# Designing a Binder for a Loop Lined with Acids

How do you hold on to a protein surface that mixes several kinds of chemistry in one small patch? The target is a divalent cation tolerance protein from Streptomycetaceae, and the chosen site is crowded with acidic side chains. Among them sit a tryptophan and two tyrosines, which offer flat, greasy faces with some polar character. An exposed loop adds backbone groups that can hydrogen-bond, and a neighboring helix contributes an arginine. A binder therefore has to offer positive charge, polar groups and snug packing, each in the right place.

The binder is an 85-residue minibinder. Structures and binding effects alike were computed with a model, not measured in a laboratory.

Target sequence: MSDEARILTVLTTTDDEAKARELAAGAIRQRVAACAQISAPVTSVYRWEGEVQSDPEWQVLFKTGEARYDDLEAYIRQAHDYDVPEIIATRVVRGGADYLAWVVEETSAPGT

Starting binder sequence: GLSPAEEAAEEAQRERRARLRDLALAIIENDRAGAASEADRETLRRIAERYESGVGPNYAASRGDYKALKRLPRKYGKEPLVPLV

The predicted pose of the binder on its target:
């Protein structure tokens, strides 16, 4: 199979659209992600204090090189409002070659 | 060393825990008129306790705690403090 650099999509969720925008923009500025999509509001359903809750959240989906994952996770943990944020990664098993190459380039150290 | 980013994240987490604990306690302290129900006050105390220990909330509590800290002051008609961030 391929020896090429691996790409991840990384998902986090927050309860504030402005925070979602901040998380996305900061990750791009630091080159720990190449891009991110911010969802329309989703409904989160979960148990808290013994009761099922139903309230809105925003998802942020990042694309990054696997080599940058630890830095991206640390960034999200630093910038997020939740003490224990949702951070999950999914491997991109295939994609358009030019797009994937772009993701690697954007998450590489510029002008080292 | 090799994890300056991880060190920064841990420091940010410690600072956030302290701010969330202080916010929970401040909401109680600033409710001199007693607008908050007993249930809401108990919830705020539990939140403060979770963030005081240094261990912090688990994932399930973390989301709900943060949302409650934003919601409860608005329920009482005033933003009591600087925004949570």
């Amino acid at each position: 199979m391929s020896d090429e650099a691996r790409i991840l999509t990384v998902l986090t969720t927050t309860d504030d659209e402005a925070k979602a925008r901040e998380l996305a923009a900061g990750a791009i500025r630091q080159r720990v992600a190449a891009c991110a999509q911010i969802s329309a509001p989703v409904t989160s359903v979960y148990r808290w204090e013994g009761e099922v809750q139903s309230d809105p959240e925003w998802q942020v989906l990042f694309k990054t090189g696997e080599a940058r994952y630890d830095d991206l996770e640390a960034y999200i943990r630093q910038a997020h409002d939740y003490d224990v944020p949702e951070i999950i990664a999914t491997r991109v098993v295939r994609g358009g070659a030019d797009y994937l190459a772009w993701v690697v380039e954007e998450t590489s150290a510029p002008g080292t | 060393g090799l994890s300056p980013a991880e060190e920064a994240a841990e420091e940010a987490q410690r600072e956030r825990r302290a701010r969330l604990r202080d916010l929970a306690l401040a909401i109680i302290e600033n409710d001199r008129a007693g607008a908050a129900s007993e249930a809401d006050r108990e919830t705020l105390r539990r939140i403060a306790e979770r963030y005081e220990s240094g261990v912090g909330p688990n994932y399930a509590a973390s989301r709900g705690d943060y949302k409650a800290l934003k919601r409860l002051p608005r329920k009482y008609g005033k933003e009591p403090l600087v925004p949570l961030v």

In the modelled starting complex, the binder's helix 1 lies along the target's helix residues Ala74, Arg77 and Gln78 and reaches the loop from His80 to Asp83. Helix 2 places Arg46 and Arg50 beside target Glu49. Helix 3 is the busiest, running past target Trp48, Tyr46, Tyr82 and the acids Asp15, Asp55 and Glu57. Each round below tries a pair of substitutions on the baseline, meaning the best design so far.

## Round 1: Y59F and K67Q

Can helix 3 do without a tyrosine hydroxyl and a lysine charge? Together, Y59F and K67Q are predicted to diminish binding sharply, so the baseline stays. Tyr59 packs against target Val84, Pro85 and Glu86, while Lys67 forms salt bridges with target Asp55 and Glu57 and also touches Asp15. With both changed, the model finds no docked arrangement it trusts, so the new contacts are unknown. Glutamine carries no charge to pair with those acids, which may be part of the reason.

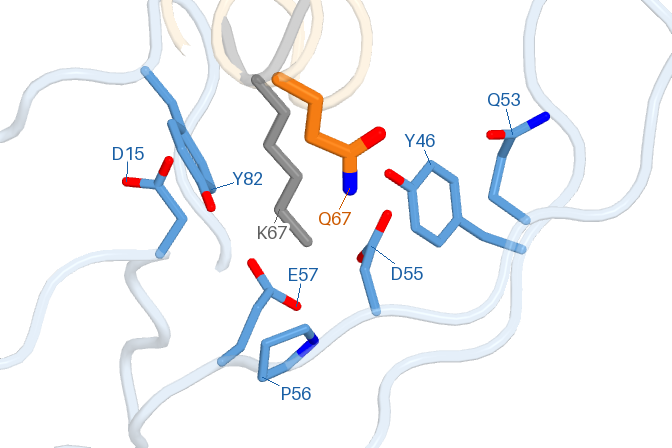
K67Q near target residues Asp15, Tyr46, Gln53, Asp55, Pro56, Glu57 and Tyr82, with the old side chain in gray, the new one in orange and the target in blue. Only one of the repeated predictions is pictured each time, with dashes for its possible hydrogen bonds; the text counts only contacts that most of the models share.

## Round 2: R16L and D65L

What happens when two charged residues both become leucine? The pair R16L and D65L is expected to reduce affinity severely, and the baseline is kept. In helix 1, the Arg16 side chain hydrogen-bonds to the backbone of target Arg77, His80 and Tyr82 and packs on Asp81 and Tyr82. In helix 3, Asp65 hydrogen-bonds to target Trp48, despite sitting near the like-charged Glu49. Leucine can make neither set of polar contacts, a plausible cause of the drop. The variant's own pose is too uncertain to read.

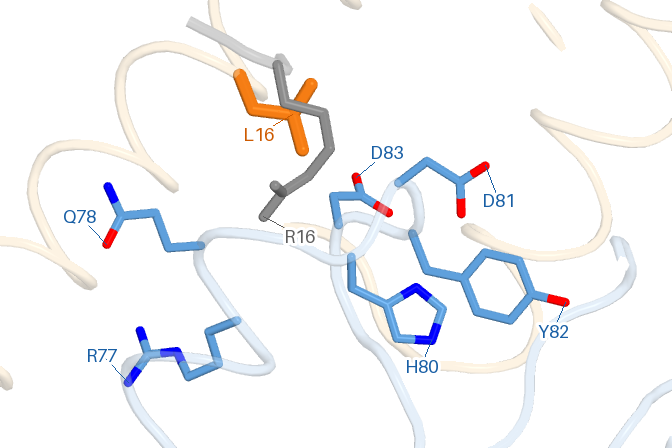
R16L beside target residues Arg77, Gln78, His80, Asp81, Tyr82 and Asp83.

## Round 3: Y59F and A68E

Does Phe59 fare differently when its partner is A68E? Binding is predicted to stay about the same with Y59F and A68E, so the pair is not carried forward. Phe59 still packs on target Val84, Pro85 and Glu86, and Glu68 still packs on Trp48, as the alanine did. Phenylalanine keeps the aromatic ring, which probably explains why the packing survives. Set beside round 1, this points toward K67Q as the costlier half of that earlier pair, although A68E could be masking a small loss.

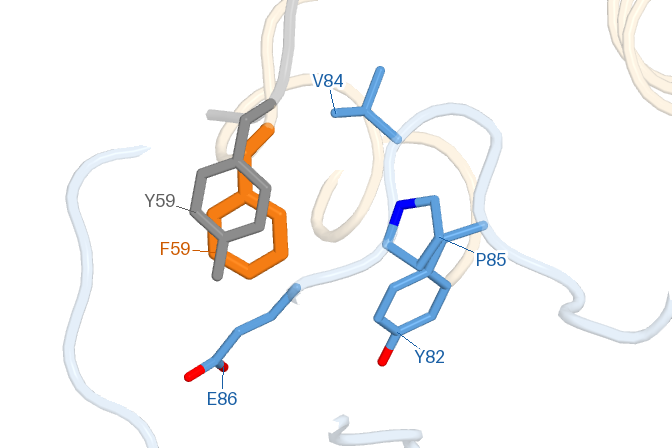
Y59F against target residues Tyr82, Val84, Pro85 and Glu86.

## Round 4: A8I and Y66G

Can helix 1 take a bulkier residue while helix 3 gives up a large one? A8I with Y66G is predicted to diminish binding by a wide margin, leaving the baseline in place. Ala8 has only a marginal contact with target Gln78. Tyr66 does much more: it packs on target Asp15, Asp81 and Tyr82 and hydrogen-bonds to Asp81. Glycine has no side chain to replace any of that, a likely contributor, but the model gives no dependable pose and the two effects can't be separated.

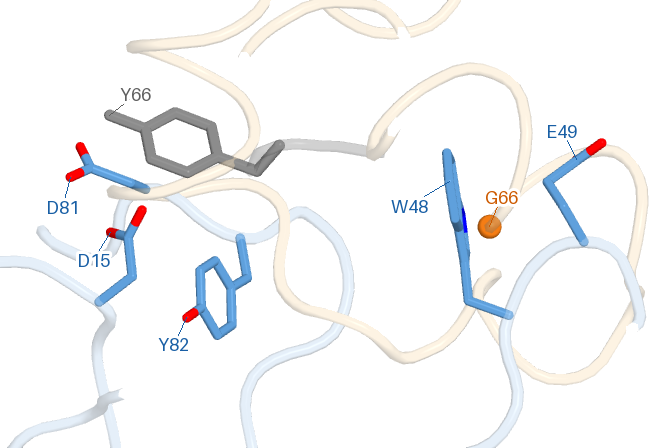
Y66G near target residues Asp15, Trp48, Glu49, Asp81 and Tyr82.

## Round 5: A12P and S62R

How do a proline in helix 1 and an arginine in helix 3 suit the interface? Affinity is expected to be greatly reduced by A12P and S62R, and neither is kept. Ala12 packs on target Gln78, and Ser62 is a small residue whose side chain hydrogen-bonds to the backbone of target Asp83 and Val84. Proline tends to disrupt helices, so A12P may disturb more than its own contact. Arginine is also far larger than serine, but with no reliable pose, the share of each change remains open.

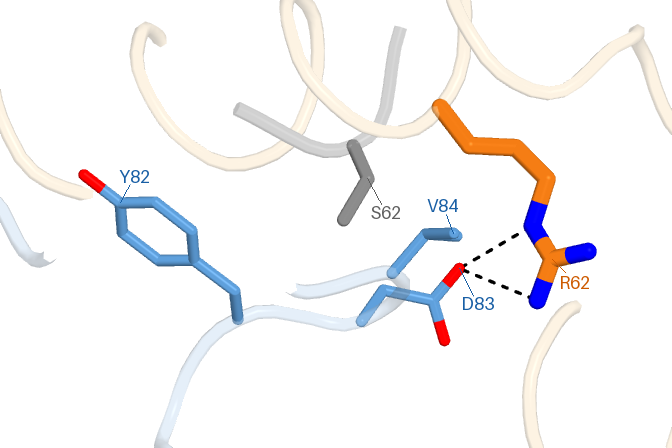
S62R beside target residues Tyr82, Asp83 and Val84.

## Round 6: R16Y and V85A

Could tyrosine, which is both large and polar, stand in for Arg16 while the chain's last residue shrinks? R16Y and V85A are together expected to reduce affinity, so the baseline holds. Arg16 supplies several hydrogen bonds to the target's loop backbone, whereas Val85 only grazes target Asp81. Tyrosine lacks arginine's positive charge, which may matter next to Asp81. The variant's placement isn't predicted with confidence, so its replacement contacts can't be described.

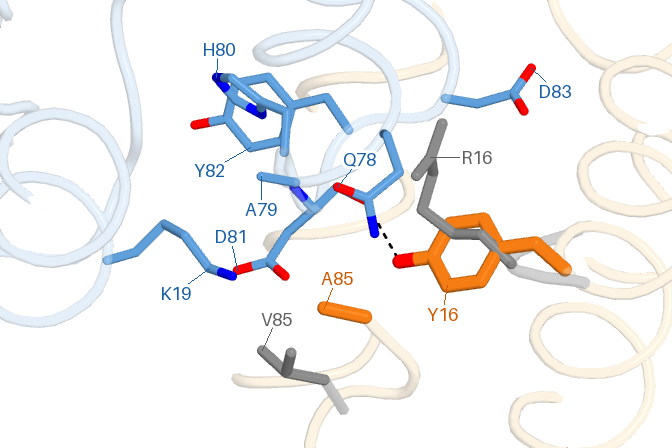
R16Y and V85A near target residues Lys19, Gln78, Ala79, His80, Asp81, Tyr82 and Asp83.

## Round 7: G64Y and Y66M

What if an aromatic ring is added at position 64 and another removed at 66? The prediction for G64Y plus Y66M is essentially no change in binding, and the baseline stays. Gly64 lies at the edge of target Tyr46 and Trp48; Tyr64 packs on Trp48 and Gln53. Met66 still packs on Asp81 and Tyr82 but gives up Tyr66's contact with Asp15 and its hydrogen bond to Asp81. Elsewhere, the binder's Arg50 trades its salt bridge with Glu49 for packing on Trp48. Gains and losses may simply offset each other.

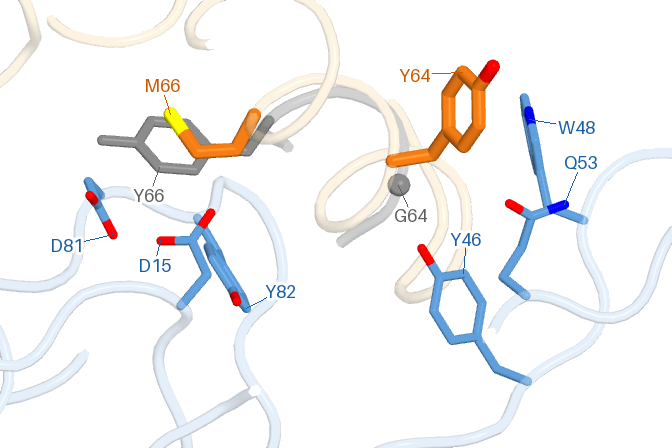
G64Y and Y66M near target residues Asp15, Tyr46, Trp48, Gln53, Asp81 and Tyr82.

## Round 8: P80E and V85I

Can changes near the end of the chain, mostly away from the target, matter? P80E and V85I are predicted to boost binding, and both become part of the baseline. Residue 80, in helix 4, has no steady target contact either before or after. Val85 only brushes target Asp81, and Ile85 has no lasting contact at all. The interface therefore doesn't explain the gain, nor does it show which substitution is responsible.

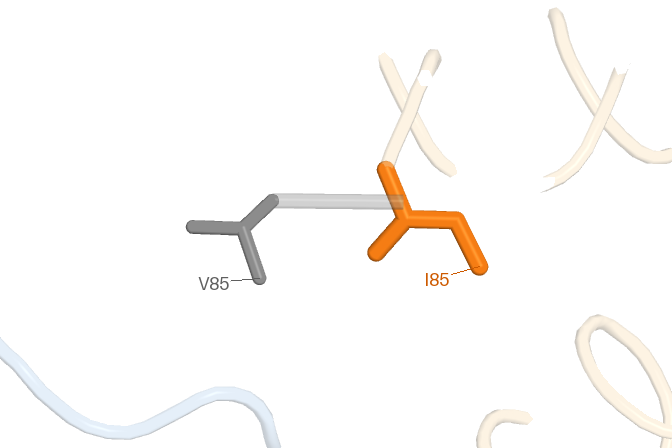
V85I at the end of the binder chain, with no target residue close enough to be drawn.

## Round 9: Q13I and G64M

Do two greasy side chains suit the positions of Gln13 and Gly64? Q13I and G64M are expected to reduce affinity, so the baseline remains. The Gln13 side chain hydrogen-bonds to the backbone of target Asp83 and packs on that residue; Ile13 turns up against Arg77 instead. Met64 does gain packing on Tyr46, Trp48 and Gln53. One reading is that this extra contact doesn't repay the lost polar contact at position 13, since isoleucine cannot hydrogen-bond through its side chain. Ala9 also loses its packing on Arg77 and Gln78.

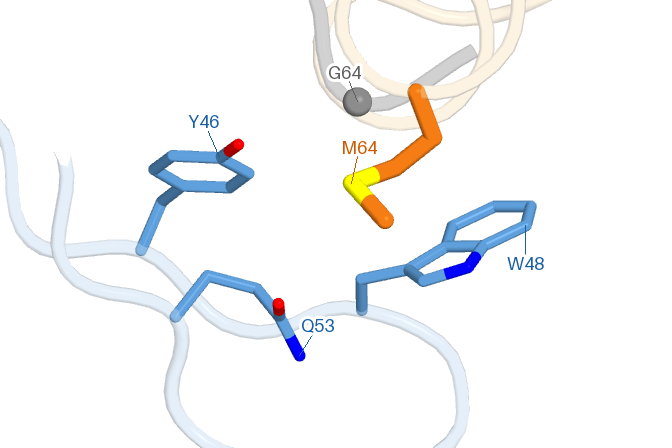
G64M against target residues Tyr46, Trp48 and Gln53.

## Round 10: A9R and Y66R

Would two new arginines help the binder grip this acidic surface? Together, A9R and Y66R are predicted to diminish binding, and the baseline is unchanged. Arg66 does form salt bridges with target Asp15 and Asp81. At position 9, though, alanine packs on target Ala74, Arg77 and Gln78, while the arginine barely reaches Gln78. The binder's Glu10 also loses its salt bridge with Arg77. Placing positive charge near target Arg77 may be unfavorable, though the pair doesn't isolate that effect.

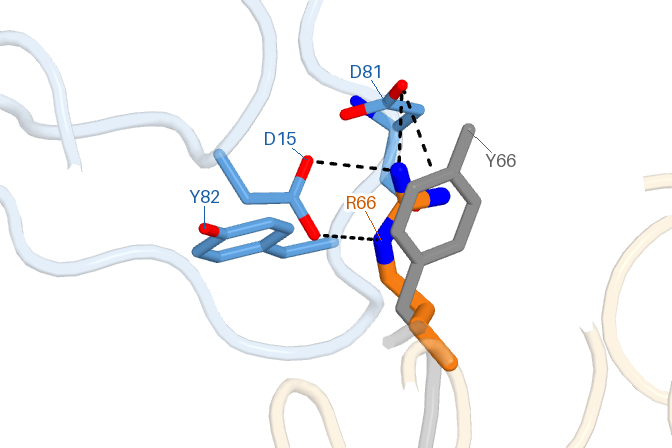
Y66R beside target residues Asp15, Asp81 and Tyr82.

## Round 11: A9E and D65I

Does a negative charge suit position 9, and can isoleucine replace Asp65? A9E with D65I is expected to cause a large loss of affinity, and the baseline goes forward unaltered. Glu9 might in principle pair with target Arg77, but it replaces a small residue that packs closely there. Isoleucine cannot reproduce Asp65's hydrogen bond to target Trp48, a possible cause of the loss. No trustworthy pose is available to show whether Glu9 finds a partner.

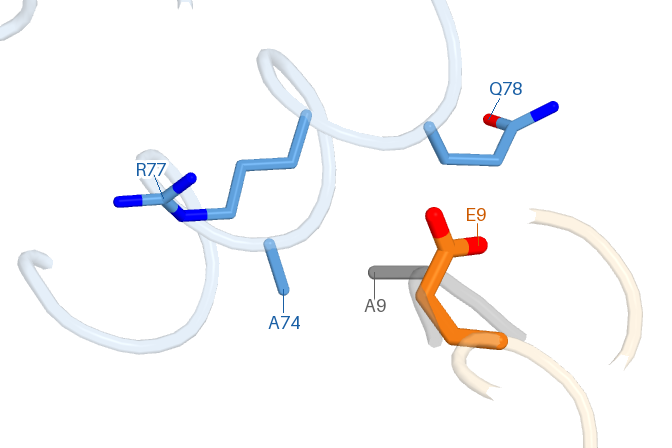
A9E near target residues Ala74, Arg77 and Gln78.

## Round 12: D65W and K70N

Could a tryptophan at position 65 stack near the target's own tryptophan while asparagine replaces Lys70? D65W and K70N are predicted to diminish binding severely, so neither is adopted. Asp65 hydrogen-bonds to target Trp48, and Lys70 forms a salt bridge with Asp15. Asparagine is neutral and cannot keep that charge pairing, which may contribute. The model does not settle on a confident complex, so any stacking at position 65 remains speculation.

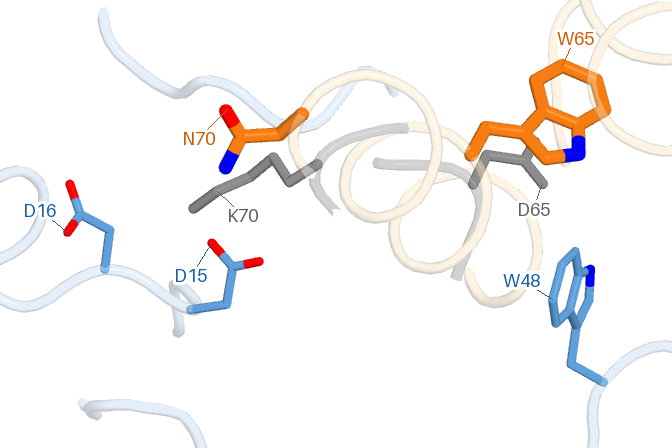
D65W and K70N near target residues Asp15, Asp16 and Trp48.

## Round 13: D65E and Y66R

What if position 65 keeps its negative charge but grows longer, next to Arg66? D65E and Y66R are expected to leave affinity about where it was, and the baseline is retained. Glu65 makes only slight contact with target Trp48, without aspartate's hydrogen bond. Arg66 forms salt bridges with Asp15 and Asp81 and keeps Tyr66's packing on both, as well as on Tyr82. The new charge pairs may compensate for what is lost at position 65 and in helix 1, where Glu10 no longer pairs with Arg77.

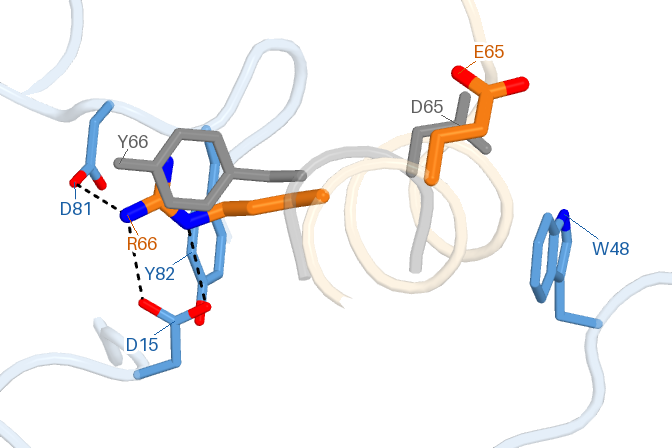
D65E and Y66R beside target residues Asp15, Trp48, Asp81 and Tyr82.

## Round 14: Q13L and R16K

Is a positive charge enough at position 16, and can leucine serve at 13? Q13L and R16K are expected to reduce affinity, so the baseline is not replaced. Leu13 still packs on target Asp83 but loses the hydrogen bond to its backbone. The Lys16 side chain still hydrogen-bonds to the backbone of Arg77 and His80, but not of Tyr82, and it packs on Asp83 rather than on Asp81 and Tyr82. The thinner set of polar contacts is a reasonable explanation, shared between the two changes.

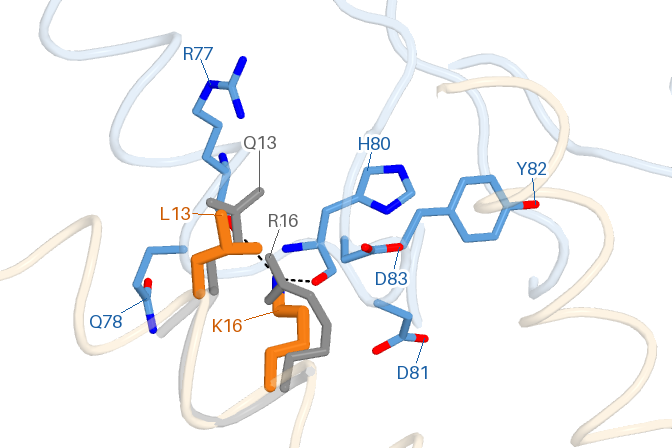
Q13L and R16K near target residues Arg77, Gln78, His80, Asp81, Tyr82 and Asp83.

## Round 15: D65F and Y66R

With Arg66 present again, can phenylalanine take the place of Asp65? D65F and Y66R are predicted to diminish binding drastically, and the baseline stands. Arg66 again pairs with target Asp15 and Asp81, but Phe65 has no steady target contact. Round 13 makes a clean comparison, since it differs only in having glutamate at position 65 and is predicted to hold its ground. The fault here therefore appears to lie with phenylalanine, perhaps because it is greasy and cannot hydrogen-bond through its side chain.

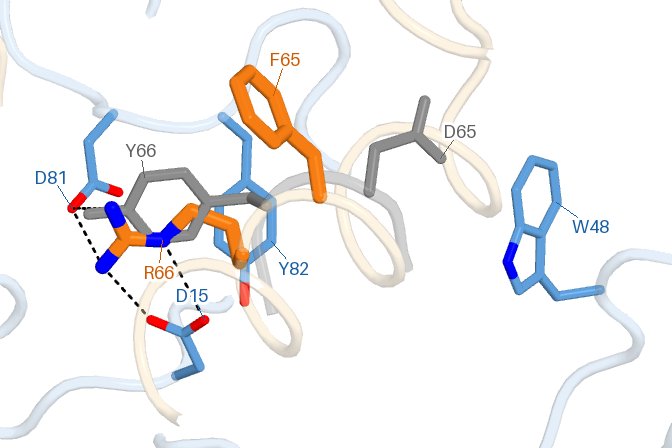
D65F and Y66R near target residues Asp15, Trp48, Asp81 and Tyr82.

## Round 16: P57M and V82I

Can a flexible methionine replace the loop's Pro57 while helix 4 gains a slightly larger residue? P57M and V82I are predicted to boost binding, and the baseline now includes both. Met57 packs on target Asp83, just as proline did, and the binder's residue 82 touches nothing on the target in either form. Around them, Tyr59 and Ser62 gain packing on target Tyr82, while Arg16 loses its contacts with that residue. With gains and losses both present, the contacts don't clearly account for the improvement.

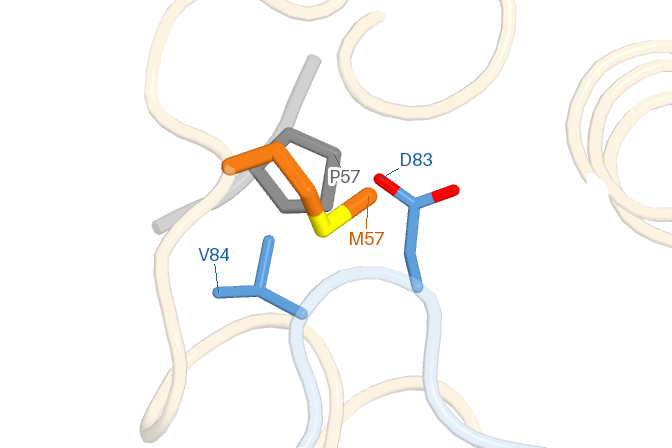
P57M beside target residues Asp83 and Val84.

## Round 17: R46L and Y66I

Can helices 2 and 3 each exchange a polar contact for a greasy side chain? The outcome for R46L and Y66I is a steep predicted loss of binding, and the baseline is left alone. Arg46 forms a salt bridge with target Glu49, and Tyr66 both packs on and hydrogen-bonds to Asp81. Leucine has no charge to offer Glu49, and isoleucine no polar group for Asp81, so lost polar contacts are a likely factor. The pose is too unsure to divide the blame.

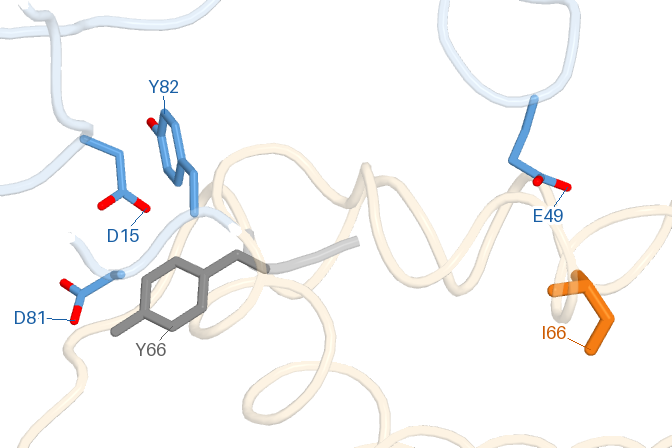
Y66I near target residues Asp15, Glu49, Asp81 and Tyr82.

## Round 18: E6R and Y66R

How does Arg66 do when its partner reverses a charge in helix 1? E6R and Y66R are expected to enhance affinity, and both join the baseline. Glu6 sits near target Asp70, a like-charged neighbor; Arg6 removes that clash of charges and lightly touches Ala74. Arg66 forms salt bridges with Asp15 and Asp81, and Arg16 regains its contacts with target Tyr82. Better charge matching is a sensible inference, but because Arg66 brought no gain with its earlier partners, the credit belongs to the pair.

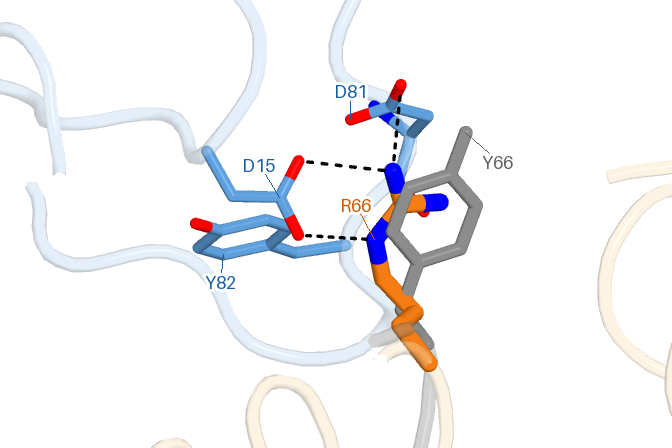
Y66R against target residues Asp15, Asp81 and Tyr82.

## Round 19: R17K and Y59H

Do close chemical relatives suffice at positions 17 and 59? R17K and Y59H are predicted to diminish binding greatly, so the baseline stays as it is. Lys17 still packs on target Asp83, but the salt bridge made by Arg17 is gone. His59 keeps its packing on Tyr82 and Glu86 and hydrogen-bonds to the backbone of Val84, but loses Tyr59's hydrogen bonds to Ser44 and Glu57. Those lost polar contacts may contribute, though they seem modest beside so large a drop.

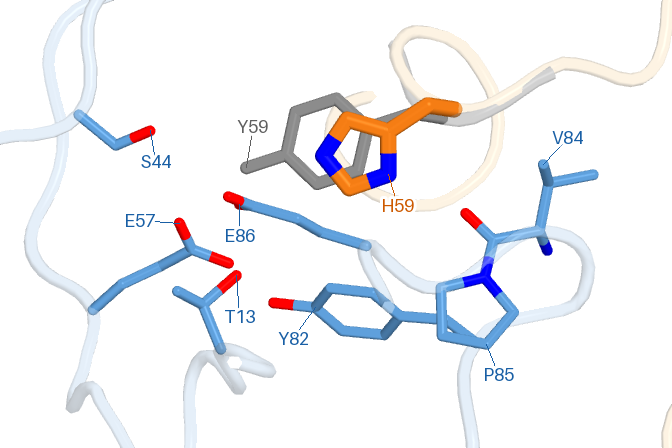
Y59H near target residues Thr13, Ser44, Glu57, Tyr82, Val84, Pro85 and Glu86.

## The resulting design

The best design is the one from round 18. It carries E6R, P57M, Y66R, P80E, V82I and V85I, and its binding is predicted to be far stronger than the starting design's.

Final binder sequence: GLSPAREAAEEAQRERRARLRDLALAIIENDRAGAASEADRETLRRIAERYESGVGMNYAASRGDRKALKRLPRKYGKEELIPLI

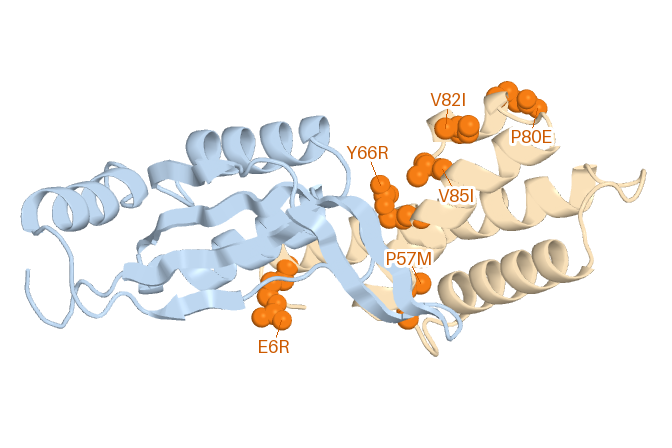
The whole final complex, with the target in pale blue, the binder in pale orange and the side chains that differ from the start as orange spheres.

## What this target wants from a binder

The predictions favor positive charge set precisely against the target's acids. Arg46 and Arg50 face Glu49, Arg17 faces Asp83, Arg63 and Lys67 face Asp55, with Arg63 also pairing with Glu57, and Lys70 faces Asp15. Neutral replacements at 46, 67 and 70 all appear in pairs with large predicted losses, with the case against Gln67 strengthened by how well Phe59 does elsewhere. Arg66 can reach both Asp15 and Asp81, but its value depends on its partners.

Position 16 favors arginine, whose side chain hydrogen-bonds to the loop's backbone; leucine, tyrosine and lysine all come with predicted losses, though never alone. Gln13 looks similarly useful beside Asp83, where isoleucine and leucine fare worse in their pairs.

Position 65 wants a small acidic residue near Trp48. Glutamate is tolerated beside Arg66, whereas phenylalanine in the same setting is not, and the pairs containing leucine, isoleucine or tryptophan fare just as badly. Position 59 favors an aromatic ring: phenylalanine is tolerated in one pairing, while histidine appears in a poor one.

Along the target's helix, small residues such as Ala9 and Ala12 look best, and Ser62 suits its tight, polar spot. Avoid charge at position 9, proline at 12 and bulk at 62, bearing in mind that each was tried only alongside another change. Finally, leave room for substitutions outside the contact area: two of the three helpful pairs involve residues that barely meet the target or don't change how they meet it, and the contacts don't say why they help.